Designing a minibinder against a Streptomyces SUKH-3 domain protein

The target is a SUKH-3 domain containing protein from Streptomyces.

Target sequence: MLTEAERREADELLASAGWYPGRDVSDRVPELVRFVVADLAAQECPVALSPAAEEFLKSYGFLDVEFPYDEGRTEHFNTCAKFCDDRAEEIRELSEGLQVPVFPVGWDSIEGGLAVIDPSGRFFYLHHTGFYYLGAELREAVIRLMNGRTEPAEEYYV

Starting binder: SKPLEEVKEYVIEEVRKIRLIKDPEELKKAFEELEKEIREYLEARGMPKEAEKLIKGAKRVKKMFLKELIRQQ

Modelled complex:
């Protein structure tokens, strides 16, 4: 759960990236989805756009959310998941552990990880050291990435 | 296991330093050294499969960092 201050900070970061209530980029979503699906299908990892991922991308897709990070640096979380070209092994492994499919929805510049959403809208993170839980929605995911507060994805395996 | 968790923490700290490198060749060399350290430490402890997983992860993040450096001009 985010504190009130963390929620306000996340709201400000999203607004600065161009998000607003009612934002709708549905007309751009099919091309991004085709790109992601094609990249994974080429790796024998067919994925399907879930309702949760679709609803997320229609509102939050195509954002570059910038935030301050360690050493006074600005880092970003981008909701165009264009780095799927060699991630199928990780996606299969995470899906098998969770016992639900996941769909890629973003990546970050801090740790170079790929963010994925499951059918209930939970965010998971494919990191170079393992898989992690990022929270139940984007604001939580951004704050957890910014503060380094992640949990092992194994805590959510069935 | 405890050795694996210690290496993961070390890798996180080293990647944080490497991402500050602005010269692509220097960045590549830093990742090469990190990969060597991962292999030596974990293989000496009988964990070669875990070493290969972490090295694969390091190679993926190296690729992303290099792409971002090029994009930044």
């Amino acid at each position: 759960m985010l504190t009130e201050a963390e929620r306000r900070e996340a709201d400000e970061l999203l607004a600065s990236a161009g998000w607003y209530p009612g934002r709708d980029v549905s007309d751009r979503v099919p091309e991004l989805v085709r790109f992601v699906v094609a990249d994974l299908a080429a790796q024998e990892c067919p994925v399907a756009l879930s309702p949760a991922a679709e609803e997320f991308l229609k509102s939050y897709g195509f954002l570059d959310v910038e935030f301050p990070y360690d050493e006074g640096r600005t880092e970003h979380f981008n909701t165009c998941a264009k780095f799927c070209d060699d991630r199928a092994e990780e996606i299969r492994e995470l899906s098998e552990g969770l016992q639900v499919p996941v769909f890629p929805v973003g990546w970050d510049s801090i740790e170079g990880g790929l963010a994925v959403i499951d059918p209930s809208g939970r965010f998971f993170y494919l990191h170079h050291t393992g898989f992690y839980y990022l929270g139940a929605e984007l604001r939580e995911a951004v704050i957890r990435l910014m503060n380094g507060r992640t949990e092992p994805a194994e805590e959510y395996y069935v | 296991s405890k050795p694996l968790e210690e290496v993961k923490e070390y890798v996180i700290e080293e990647v944080r330093k490497i991402r500050l490198i602005k010269d692509p060749e220097e960045l590549k060399k830093a990742f090469e050294e990190l990969e060597k350290e991962i292999r030596e430490y974990l293989e000496a402890r009988g964990m070669p499969k875990e070493a290969e997983k972490l090295i694969k992860g390091a190679k993926r993040v190296k690729k992303m960092f290099l792409k971002e450096l090029i994009r930044q001009q």

Every structure and effect described here is predicted, and nothing comes from a binding measurement.

Q: Binder residue K8, in helix 1, lies against target T129 and hydrogen bonds to its backbone. What does K8N do?

A: The candidate is predicted to bind much worse, so K8 stays. No reliable bound arrangement emerges. Asparagine is probably too short to replace both the hydrogen bond and the packing.

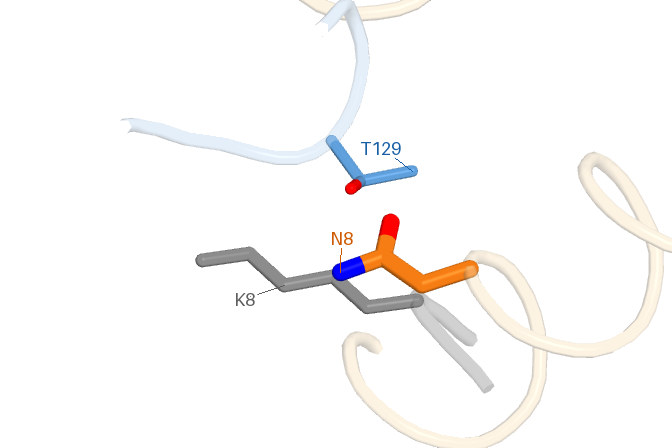
K8N beside target T129, with the old side chain gray, the new one orange and the target blue. In every panel, a dashed line is a polar contact in that particular model; the text counts only contacts that most of the models share.

Q: Binder F65, in helix 3, only grazes target I110 and G112. How does F65Y fare?

A: Predicted affinity rises sharply, and this becomes the working design. Y65 hydrogen bonds to the backbone of target I110, while binder V15 gains contact with target E111. The added hydroxyl likely gives the ring a polar anchor at this loop.

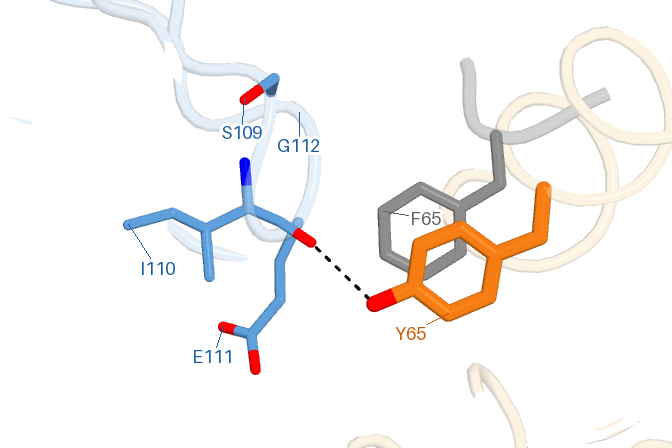
F65Y with target S109, I110, E111 and G112.

Q: In helix 1, binder V15 rests on target E111 and H128. What follows from V15I?

A: This is expected to be a much weaker binder, and valine is retained. I15 still meets H128 but loses E111, suggesting that one extra carbon is enough to disturb a close fit.

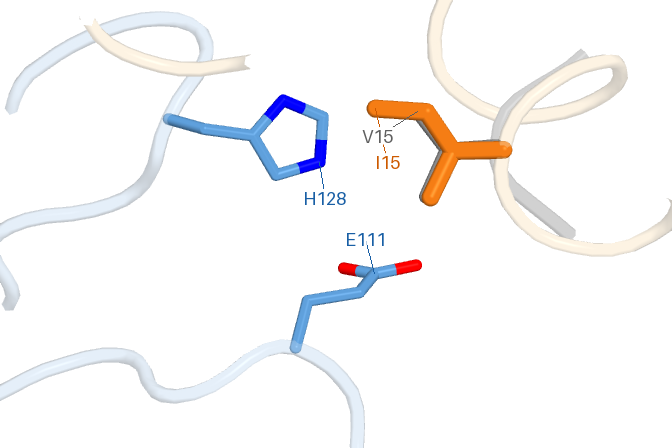
V15I with target E111 and H128.

Q: Binder K56, in helix 3, forms salt bridges with target D86 and E89. What is the effect of K56A?

A: Predicted binding is about the same, and the working design keeps K56. Alanine makes no lasting target contact, while binder R16 gains packing against target Y69. The bridges may add little, as is common for charge pairs exposed to water.

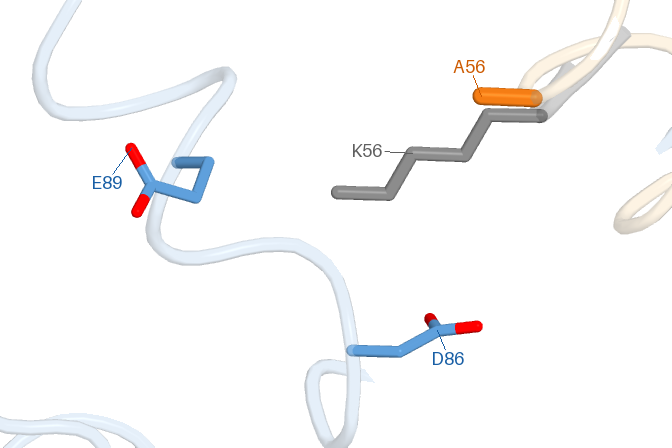
K56A with target D86 and E89.

Q: Binder L54, also in helix 3, sits against target T129. What happens with L54K?

A: The predicted effect is strongly negative, and the mutation is dropped. K54 merely brushes target H128. Binder K8 loses its hydrogen bond to T129 and binder V15 its contact with H128, and gains elsewhere, including a salt bridge from binder R19 to target D70, do not compensate. Leucine seems to help seat the binder on this loop.

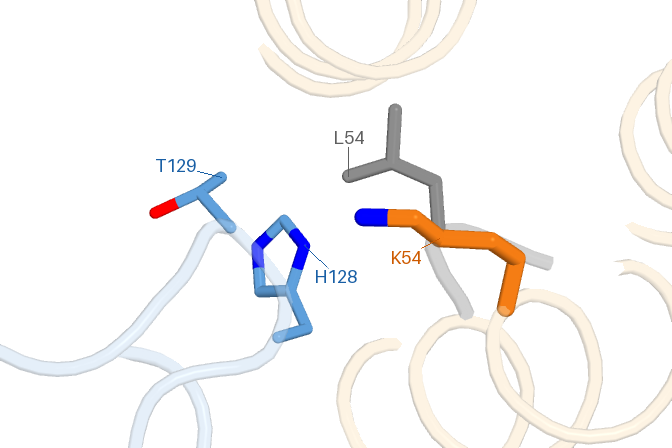
L54K with target H128 and T129.

Q: Binder R60, in helix 3, forms a salt bridge with target E90 and lies along target R87 despite their like charges. How does R60N compare?

A: It is predicted to bind worse, so arginine remains. N60 hardly reaches E90, although binder V61 gains contact with target E111. Arginine's bridge and packing apparently outweigh any repulsion from R87.

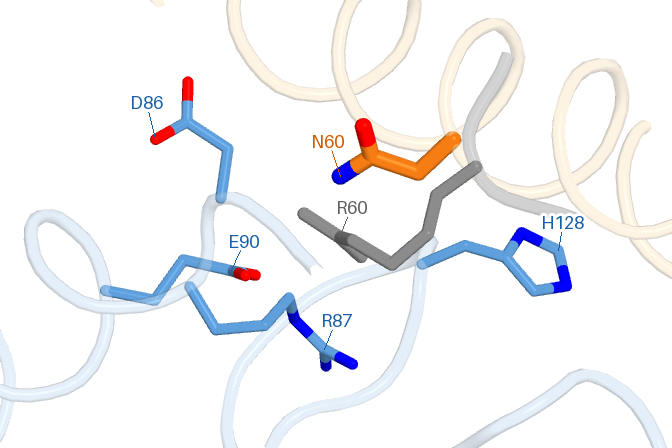
R60N with target D86, R87, E90 and H128.

Q: R60E reverses the charge of that same neighbor of target R87 and E90. What is the result?

A: Predicted affinity falls steeply, and R60 again stays. E60 ends up near the negative target D86, and a new salt bridge from binder K63 to D86 does not rescue it. Repulsion in this mostly acidic patch probably compounds the loss of arginine's contacts.

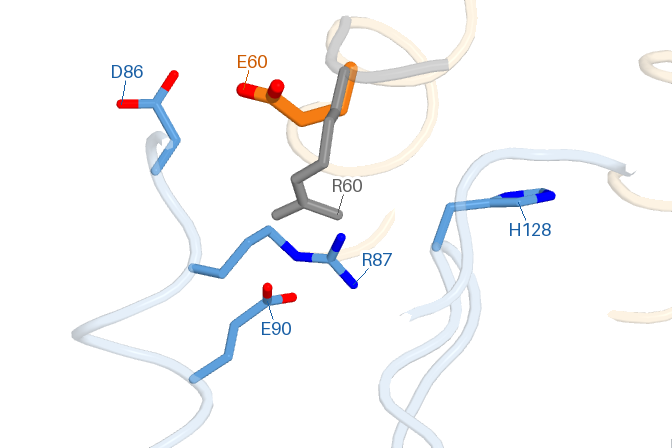
R60E with target D86, R87, E90 and H128.

Q: L54S puts a small polar residue where the binder's leucine meets target T129. How does binding respond?

A: The candidate is predicted to bind far more weakly and is set aside. It cannot be placed on the target with confidence. Serine presumably offers too little nonpolar surface to stand in for leucine.

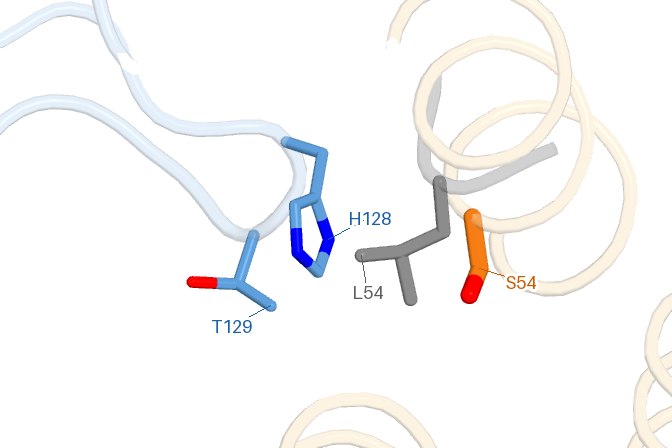
L54S with target H128 and T129.

Q: Binder Y65 hydrogen bonds to the backbone of target I110. What does Y65R do?

A: A much weaker binder is expected, so tyrosine is kept. R65 finds no steady partner, and binder M64 loses contact with target S109. Arginine can donate hydrogen bonds, but its flexible chain may not position a donor as the rigid ring does.

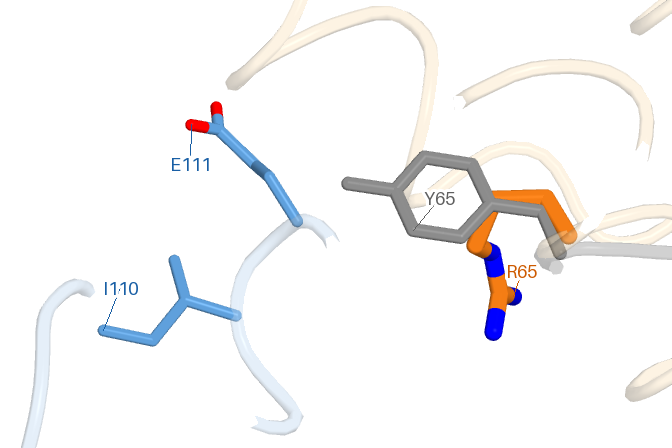
Y65R with target I110 and E111.

Q: Binder G57, in helix 3, makes only glancing contact with target H128. What comes of G57K?

A: The predicted effect is large and negative, and glycine stays. With no dependable model of the complex, there are no new contacts to inspect. The helix may pass too close to the target here to admit a long side chain.

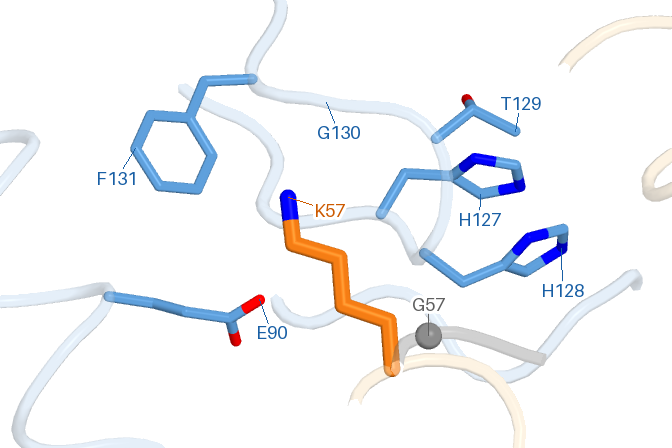
G57K with target E90 and H127 through F131.

Q: L54I replaces the binder leucine touching target T129 with its isomer. How does this candidate fare?

A: It is predicted to bind much worse, settles into no convincing position and is discarded. Hydrophobicity alone is apparently insufficient. Isoleucine branches closer to the backbone, which may spoil the fit.

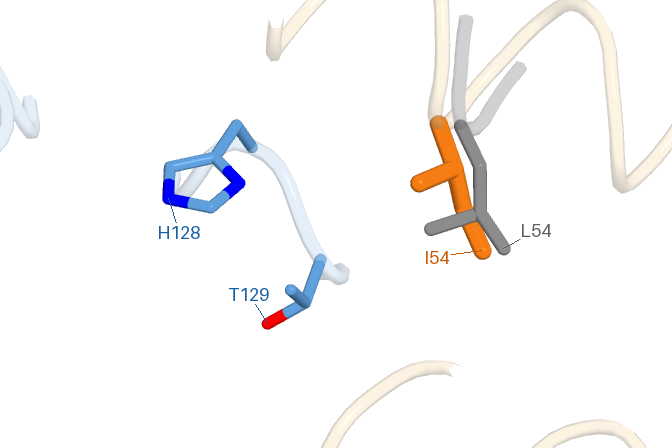
L54I with target H128 and T129.

Q: Binder V11, in helix 1, lightly touches target H128 and T129. What changes with V11T?

A: Predicted affinity is essentially unchanged, and the working design keeps valine. T11 rests against T129 without evident benefit. The two residues have similar shapes, which may explain the tolerance.

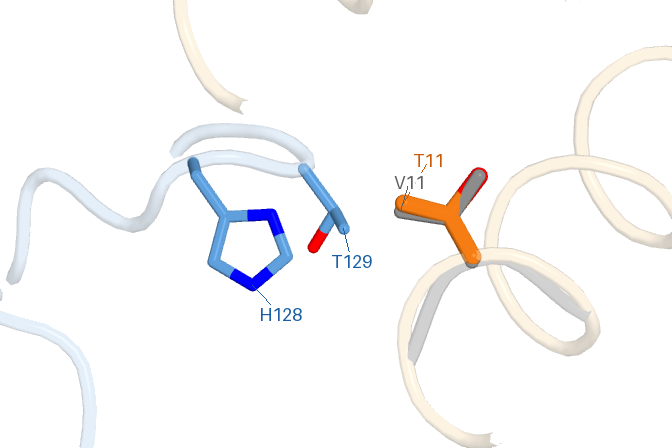
V11T with target H128 and T129.

Q: L54N places an amide where the binder's leucine contacts target T129. What is its effect?

A: Predicted affinity falls a long way, so L54 remains. No trustworthy complex emerges. Asparagine branches where leucine does but is polar. Together with lysine, serine and isoleucine, it suggests that this site needs both leucine's shape and its nonpolar character.

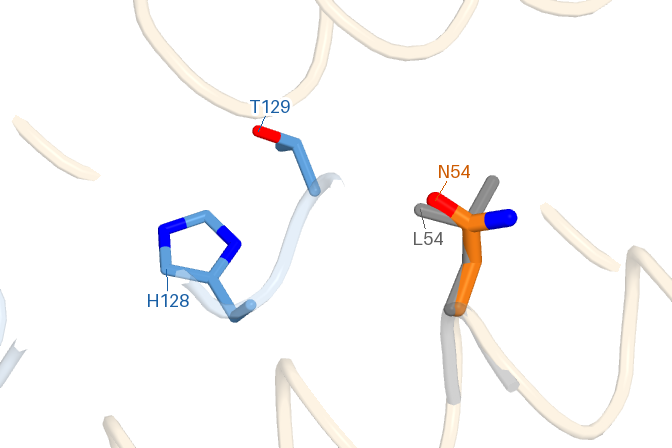
L54N with target H128 and T129.

Q: Binder M64, in helix 3, lies across target S109, E111 and G112. What does M64F do?

A: This candidate is predicted to bind more tightly and becomes the working design. F64 keeps those contacts and adds target W107. Binder K63 gains salt bridges to target D85 and D86, and binder V61 replaces V15 against E111. The broad, rigid ring likely suits the surface beside the tryptophan, though the other shifts may contribute.

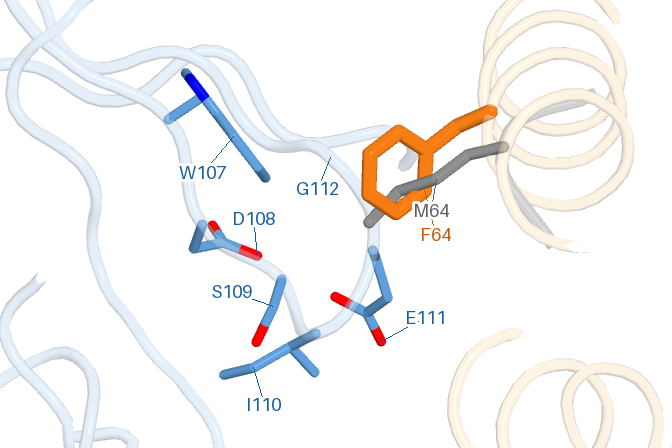
M64F with target W107 through G112.

Q: Binder L20, in helix 1, just skims target R73. How does L20K compare?

A: The predicted effect is neutral, and the mutation is not carried forward. K20 forms a salt bridge with target E71, but a charge pair at the rim may barely repay the cost of shedding water.

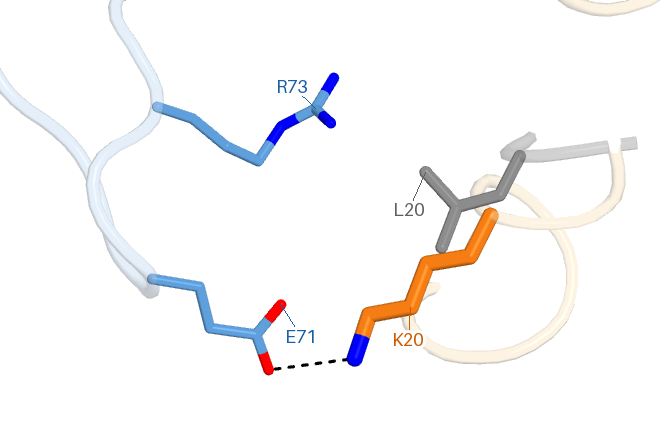
L20K with target E71 and R73.

Q: Binder R19, in helix 1, forms a salt bridge with target E75, leans on target I110 and sits near the positive target R73. What follows from R19K?

A: A stronger binder is expected, and the mutation joins the working design. K19 keeps the E75 bridge, hydrogen bonds to the backbone of target S109 and I110, and no longer crowds R73. Binder V15 regains target E111, while binder R16 loses a bridge to target D70 and binder Y65 loses its bond to I110. Lysine's compact charged tip probably fits this loop better.

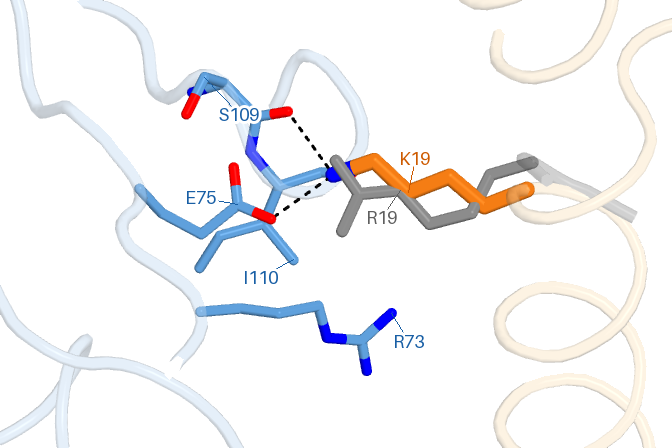
R19K with target R73, E75, S109 and I110.

The best design overall is F65Y+M64F+R19K. Its interface is modelled with confidence, and it is predicted to bind far better than the starting binder.

Final binder: SKPLEEVKEYVIEEVRKIKLIKDPEELKKAFEELEKEIREYLEARGMPKEAEKLIKGAKRVKKFYLKELIRQQ

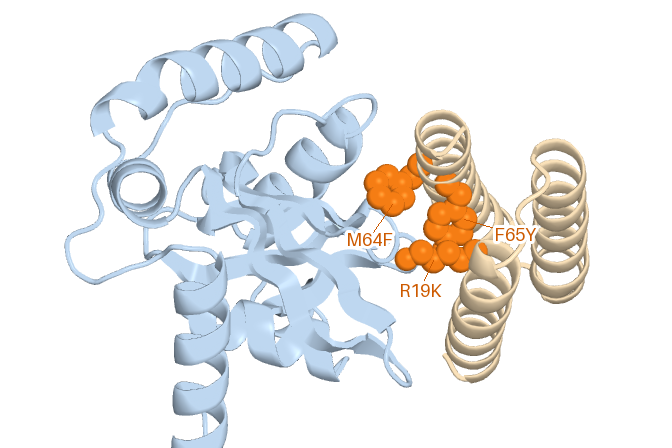
The final complex, with the target pale blue, the binder pale orange and the side chains that differ from the start as orange spheres.

The predictions favor a binder whose helices 1 and 3 fit closely against two target loops. At target H128 and T129, they favor a long lysine at binder position 8, valine at 15, leucine at 54 and glycine over lysine at 57. Along target W107 to G112, they favor phenylalanine at binder position 64, lysine at 19 and tyrosine at 65. In the final complex Y65 rests on target E111 without its earlier hydrogen bond, so that bond may not be its only contribution. Near target D86 and E90, arginine is preferred at binder position 60.

The changes to avoid, by these predictions, are shortening K8, enlarging V15 or G57, replacing L54, trading the ring at 65 for arginine, and removing or reversing the charge at 60. A similarly shaped residue at 11, or a salt bridge gained at 20 or lost at 56, makes little difference to predicted binding.